Reshaping a nanobody loop against a HAD hydrolase-like protein

The target, a HAD hydrolase-like protein from Flavobacterium sp. (possibly a single domain of it): PNPIIFQHALDLAQAQKENSIMIGDCLEADVQGALDFGIDAVFFNPNKEISPKGIIEINHLLALKNYL

The starting nanobody: QVQLQESGGGLVQAGGSLKLSCTASGLTSSINILGWFRQIARKKREFVASIEISDGSTNYLDSVKGRFIISRDDAKNTLYLQMNSLKPEDTAVYYCAALLFTRVGSGTLIIVYWGQGTQVTVSS

This is the structural model for those sequences.
């Protein structure tokens, strides 16, 4: 994943990594990309597929409130 | 730039009421959710209530449902939390929050803008 897309989004929002969280259903592009950039990430896994250890996951969006 | 400032906190007896206000500046059409969180000493911040800007739908922490009412006044750019039937366990620092959802690649980046917090203390 290209880190410039994360930095660009933060710059446009005048925001910091510490107040941001990435949610995505693609482990490589969304979740690992954000983690490598230094942003917290949650794997949206509604189908309850097997996921790597150490990745925070949710299977419905209301669960997100527990990670803000 | 989004800036949030809370007011209305204080000391109140159990069973009493307080109304919190959060004045926002810099809100744009890209802000998706306004809400209240609270932090009890030495615990993680917990969700209290939210209102979706697009349709006004609300969501509440189960333990405050029926006692707290979130609302907004668009003309004043102000978010409110009416807190009724307060209990000592409601004692916390209350934070106003604005959530911006933005697309990054195939995922969604959620950016949270926080206020500085206002103390609510409920005495027994």
């Amino acid at each position: 994943p290209n880190p410039i897309i994360f930095q660009h989004a933060l710059d446009l929002a005048q925001a910091q990594k510490e107040n941001s969280i990435m949610i995505g259903d693609c482990l490589e592009a969304d979740v690992q990309g954000a983690l490598d950039f230094g942003i917290d990430a949650v794997f949206f896994n509604p189908n309850k597929e097997i996921s790597p250890k150490g990745i925070i996951e949710i299977n419905h969006l209301l669960a997100l409130k527990n990670y803000l | 730039q989004v800036q949030l400032q809370e007011s209305g906190g204080g000391l109140v007896q159990a069973g009493g009421s307080l109304k919190l206000s959060c004045t926002a500046s810099g809100l744009t059409s890209s802000i998706n959710i306004l809400g209240w969180f609270r932090q009890i000493a030495r615990k993680k911040r917990e969700f209290v209530a939210s209102i979706e800007i697009s349709d006004g739908s609300t969501n509440y922490l189960d333990s405050v449902k029926g006692r707290f009412i979130i609302s907004r006044d668009d003309a004043k750019n102000t978010l409110y939390l009416q807190m009724n039937s307060l209990k000592p366990e409601d004692t916390a620092v209350y934070y106003c929050a604005a959530l911006l959802f933005t697309r990054v690649g195939s995922g969604t980046l959620i950016i949270v803008y926080w206020g500085q917090g206002t103390q609510v203390t409920v005495s027994s």

The site combines a target strand, Ser20 to Gly24, with nearby helices and loops. The binder's CDR3 runs along that strand, with Thr108, Ile110 and Val112 making backbone hydrogen bonds to the target's Ile23, Ile21 and Asn19. Binder Ser106 and Gly107 bond to target Asp30, while framework residues Phe37 and Phe47 rest against target Leu68 and Lys65. Numbering is sequential along each chain and follows no antibody scheme.

Every structure and outcome here is computed, and none is measured. Each design adds mutations to the template, meaning the best binder so far, and is compared with it. Mutations are always in the binder, and in CDR3 unless noted.

1. Q: What do L109P and I111F do to the starting nanobody? A: Predicted binding is weaker, and no reliable pose emerges. In the template, Leu109 lies against the target's Ser20, Met22 and Ile39, and Ile111 against its Ala15. Proline may distort the paired strand, or phenylalanine may be too bulky, but their effects cannot be separated.

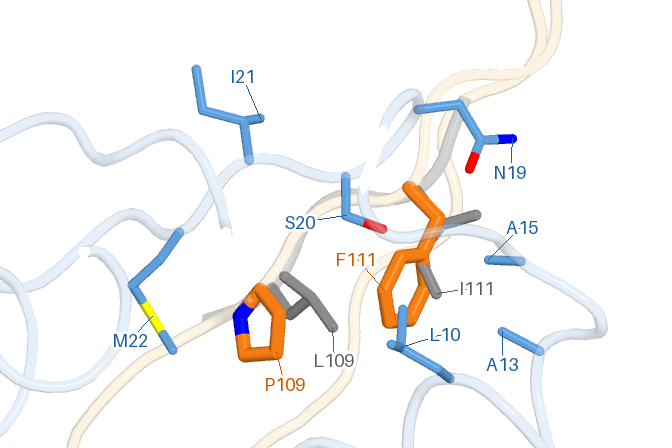
I111F and L109P near target Ala15, Ser20 and Met22, with old side chains in gray, new ones in orange and target residues in blue. The close-ups each come from a single predicted structure, whose polar contacts are dashed; the discussion ignores those that don't recur across predictions.

2. Q: How does the combination of G107F, I110Y and Y113H fare? A: The modelled interface deteriorates sharply, leaving the binder's position uncertain. Gly107 originally reaches target Asp30 through its backbone, Ile110 sits among target Ile21, Ile23 and Leu64, and Tyr113 bonds to the backbone of target Ala13. Aromatic rings at 107 and 110 may simply need too much room.

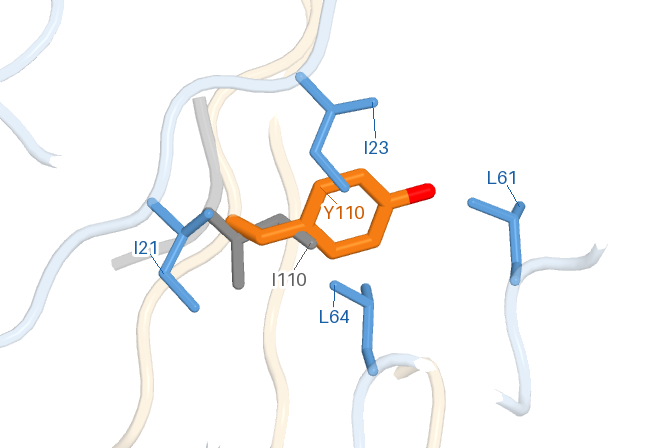
I110Y beside the target's Ile21, Ile23 and Leu64.

3. Q: What about I110S with Y113M? A: This is a poorer predicted binder, with no dependable model of the complex. Serine offers little to the greasy target patch around Ile110, which is one plausible cost. Methionine also lacks the hydroxyl that Tyr113 presents to target Ala13.

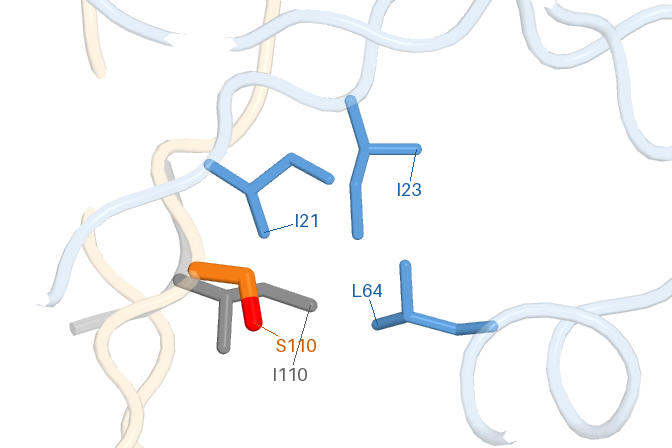
I110S with target residues Ile21, Ile23 and Leu64.

4. Q: What follows from T102V, I111V and V112T? A: Predicted binding is much stronger, and this design becomes the template. Val102 settles against target Ala9, where threonine had no consistent contact, and Val111 still meets target Ala15. Thr112 keeps the backbone pairing with target Asn19 and adds further hydrogen bonding to it. Binder Leu100 also gains target Ala13, though Ile110 loses its side-chain contact with target Ile21. Closer nonpolar packing along the helix may help, but the mutations share the credit.

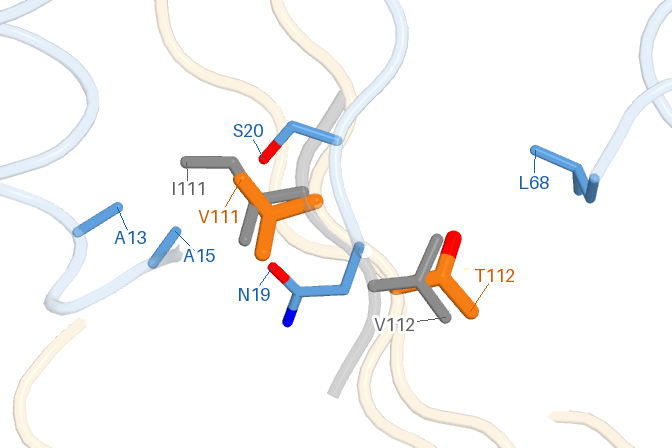
I111V and V112T near the target's Ala13, Ala15 and Asn19.

5. Q: How does the template respond to S106I and V111L? A: The pair is predicted to be strongly deleterious, and the pose becomes unreliable. Isoleucine cannot replace the hydrogen bond from Ser106 to target Asp30. Leucine, longer and branched differently from valine, may also fit less well beside target Ala15.

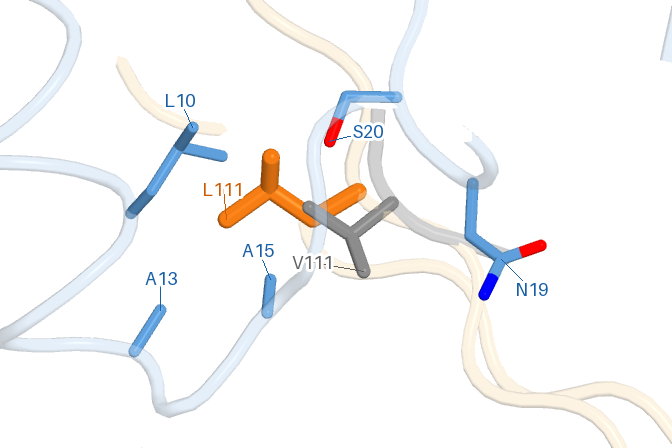
V111L among target Leu10, Ala13, Ala15 and Ser20.

6. Q: What is the effect of I110V plus Y113F? A: The modelled interface improves, so both mutations carry forward. Val110 keeps its backbone bond to target Ile21 and its contact with Leu64, but no longer reaches Ile23. Phe113 gives up the bond to target Ala13 and only grazes that region, while Thr28 in the binder's CDR1 picks up target Gln14. These mostly reduced contacts do not readily explain the gain.

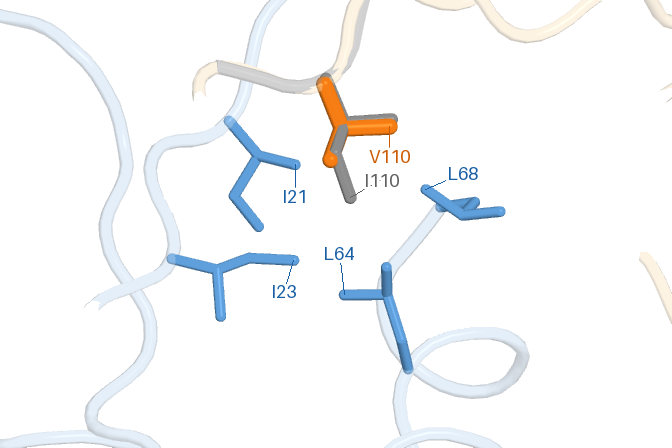
I110V next to the target's Ile21, Ile23 and Leu64.

7. Q: Where do V102A, S106T and V110I lead? A: They give a poorer predicted binder. Ala102 loses target Ala9, presumably because it is too short, and binder Thr28 loses target Gln14. Thr106 preserves the bond to target Asp30, and Ile110 regains target Ile23, so that extra contact is not enough to offset the other changes.

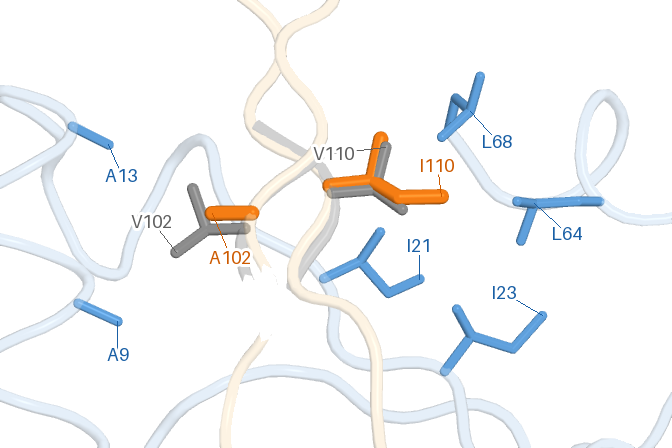
V110I and V102A with target Ala9, Ile23 and Leu64.

8. Q: What happens with S106Q and L109F? A: Predicted binding is far weaker, and the binder has no trustworthy placement. Glutamine can donate hydrogen bonds but may be too long to meet target Asp30 as serine does. In the template, Leu109 nestles among the target's Ala9, Ser20, Met22 and Ile39, where a rigid ring could be hard to accommodate.

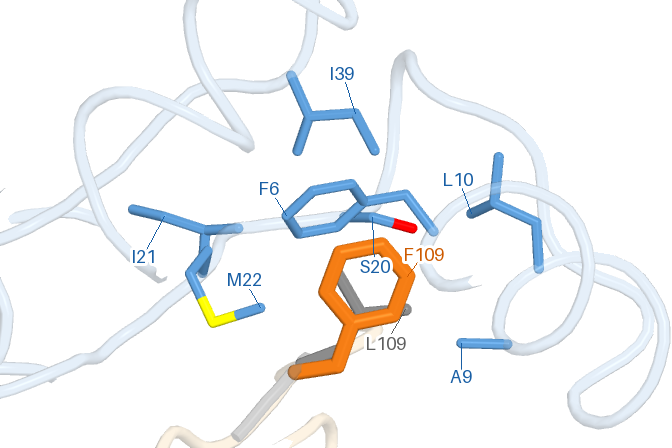
L109F surrounded by target Ala9, Ser20, Met22 and Ile39.

9. Q: What if V102T, V110I and V111I restore the starting residues at those positions? A: The modelled interface deteriorates greatly. Thr102 only brushes target Ala9, and binder Leu100, Leu109 and Thr28 lose target Ala13, Ala9 and Gln14, respectively. Ile110 recovers target Ile23, Ile111 keeps target Ala15, and binder Phe37 and Phe113 gain contacts. The valines as a group appear to seat the loop better against the Ala9 helix.

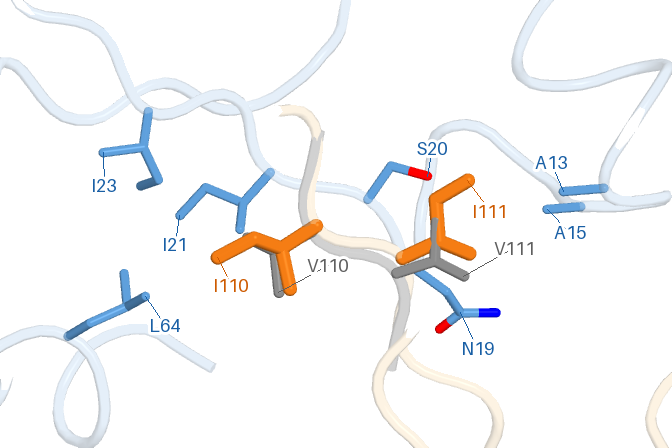
V110I and V111I near the target's Ala15, Ile21, Ile23 and Leu64.

10. Q: How do S106I and T108L compare with the template? A: They are predicted to be deleterious. Leu108 retains the backbone pairing with target Ile23, but Ile106 loses the hydrogen bond to target Asp30 and merely skims it, Asp25 and Cys26. A greasy side chain beside those acidic residues is a likely cost, despite added contacts from binder Phe37 and Val110.

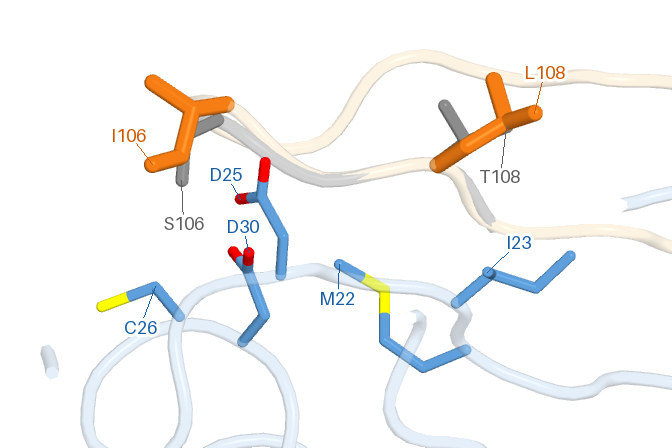
T108L and S106I alongside target Ile23, Asp25, Cys26 and Asp30.

11. Q: What comes of S29N in CDR1, together with S106N and T112L? A: The result is a much poorer predicted binder. Asn106 hardly reaches target Asp30, and binder Gly107 loses its bond there too, which may be the main damage. Leu112 keeps the bonds to target Asn19, while Asn29 drops a faint contact with target Leu12. Around target Ala13 and Gln14, binder Gln1 and Leu27 replace Thr28 and Leu100.

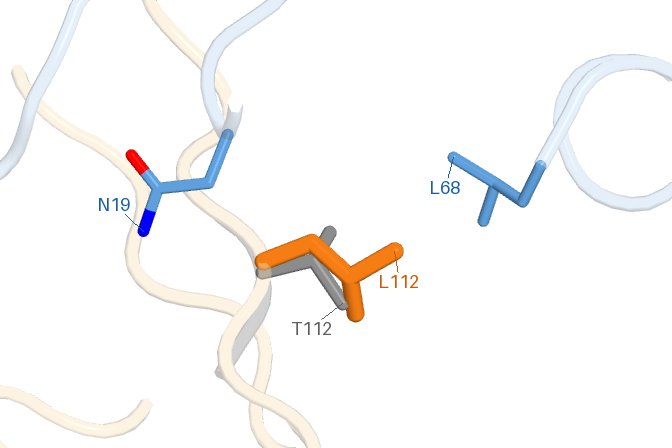
T112L beside the target's Asn19 and Leu68.

12. Q: What do L99H and T112S bring? A: Predicted binding is stronger, making this the new template. Ser112 preserves the hydrogen bonding to target Asn19. His99 largely withdraws from target Leu68, which binder Phe37 now contacts, and Val110 loses target Leu64. The contacts offer no clear reason for the improvement.

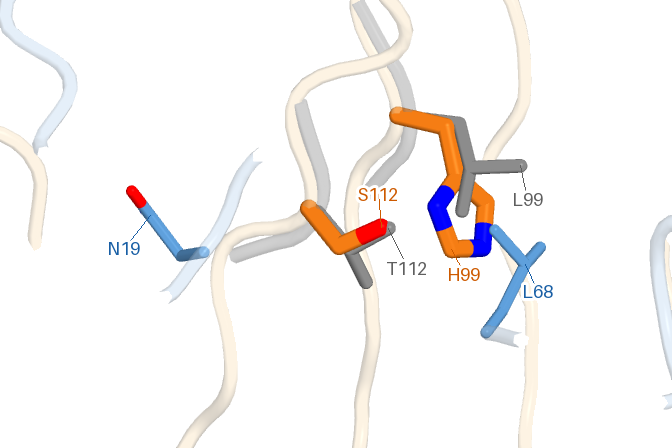
T112S and L99H with target Asn19 and Leu68.

13. Q: How do H99F, V104M and G107R play out? A: The trio is predicted to be highly deleterious, with no convincing pose. His99 has only a light hold on target Leu68, whereas Val104 fits against the target's Ile5, Phe6 and Met22. Methionine may overfill that spot. Arginine could in principle pair with target Asp30, but position 107 may lack room for it.

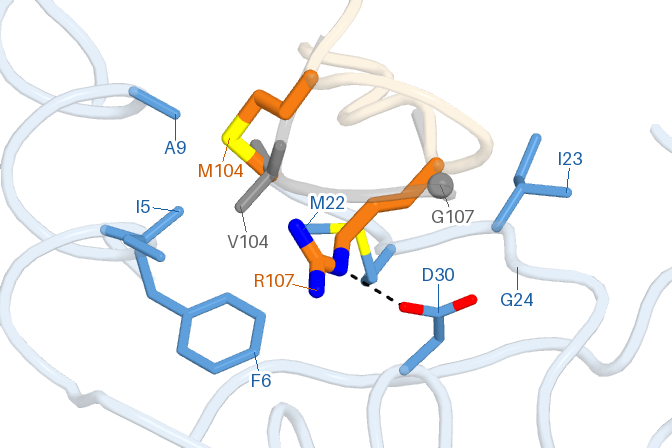
V104M and G107R near target Ile5, Phe6, Met22 and Asp30.

14. Q: What is the outcome of G26V in CDR1 with G107L? A: The modelled interface deteriorates markedly. Position 26 makes no lasting target contact as either residue. Leu107 trades the backbone bond to target Asp30 for side-chain contact with Phe6, Met22 and Asp30. Binder Val104 shifts from target Ile5 and Phe6 to Ala9, and Val102 from Ala9 to Ala13, suggesting that leucine pushes its neighbors out of place.

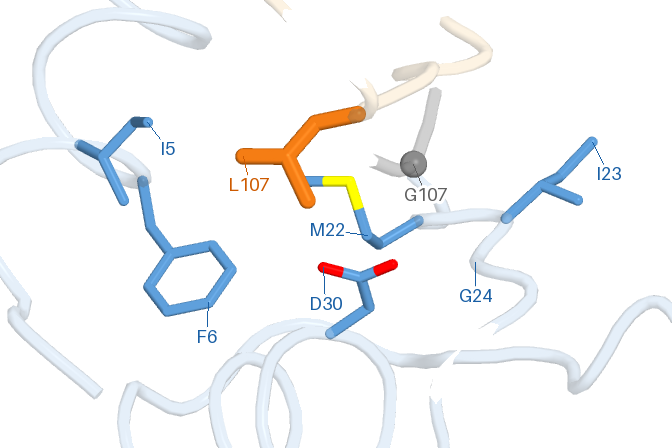
G107L among the target's Phe6, Met22 and Asp30.

15. Q: And N59S in CDR2, paired with S112R? A: Predicted binding is substantially weaker. Ser59 loses slight contacts with target Leu62 and Lys65. Arg112 keeps the backbone pairing with target Asn19, but swaps the additional bonding there for a bond to the Tyr67 backbone and contact with Leu68. Although binder Val110 gains contacts, Phe47 loses target Lys65 and Val102 loses target Ala9, so the long arginine may shift the whole fit.

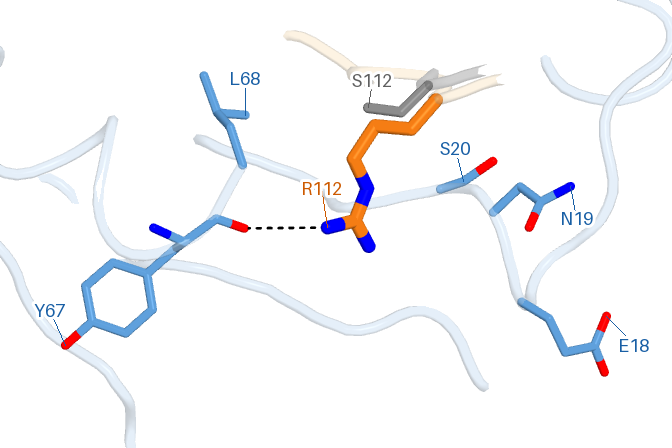
S112R with target Asn19, Tyr67 and Leu68.

16. Q: What results from V104N and V110I? A: This design is a poorer predicted binder. Asn104 keeps target Met22 but loses Ile5 and Phe6, as might be expected of a polar group on a hydrophobic patch. Binder Val102 also leaves target Ala9. Ile110 reaches target Ile23 and Leu64, and His99 meets target Leu68, without making up the difference.

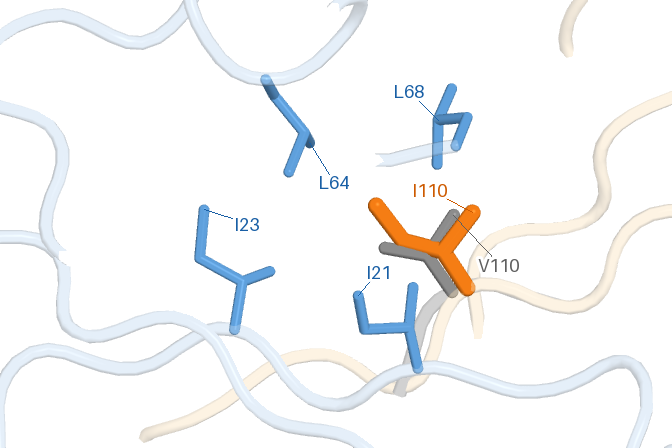
V110I against the target's Ile21, Ile23 and Leu64.

The best overall is design 12, a far better predicted binder than the start, with a confidently modelled interface. It carries L99H, T102V, I110V, I111V, V112S and Y113F.

Its sequence: QVQLQESGGGLVQAGGSLKLSCTASGLTSSINILGWFRQIARKKREFVASIEISDGSTNYLDSVKGRFIISRDDAKNTLYLQMNSLKPEDTAVYYCAAHLFVRVGSGTLVVSFWGQGTQVTVSS

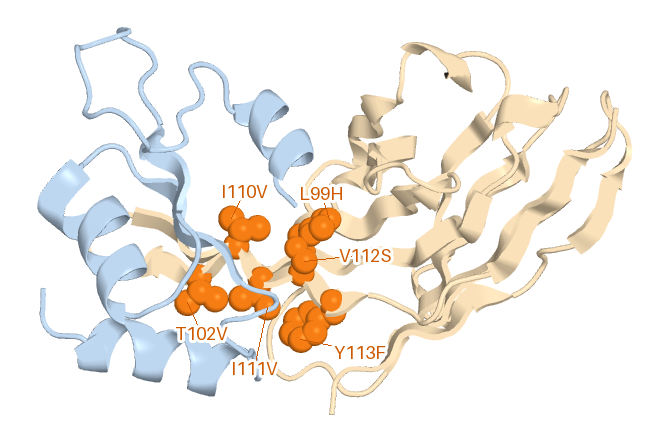
The final complex, with the target in pale blue, the binder in pale orange and side chains that differ from the start as orange spheres.

So what does this target want? The predictions favor a CDR3 whose backbone at 108, 110 and 112 pairs with target Ile23, Ile21 and Asn19. They favor Ser106 and Gly107 for hydrogen bonding to target Asp30, and a small polar residue at 112.

Around that strand, they favor modest aliphatic side chains: Leu100 at target Ala13, Val102 at Ala9, Val104 at Ile5 and Phe6, Leu109 at Met22 and Ile39, and Val111 at Ala15. Valine also seems preferable at 110, even though isoleucine touches more of the target. Framework Phe37 and Phe47 cover target Leu68 and Lys65.

The changes to avoid, judging by the predictions, are replacing Ser106, adding bulk at 107, putting proline at 109 or rings at 109 to 111, using polar residues at 104 or 110, and placing a long side chain at 112. Because every design changes several residues together, these preferences are inferred from combinations.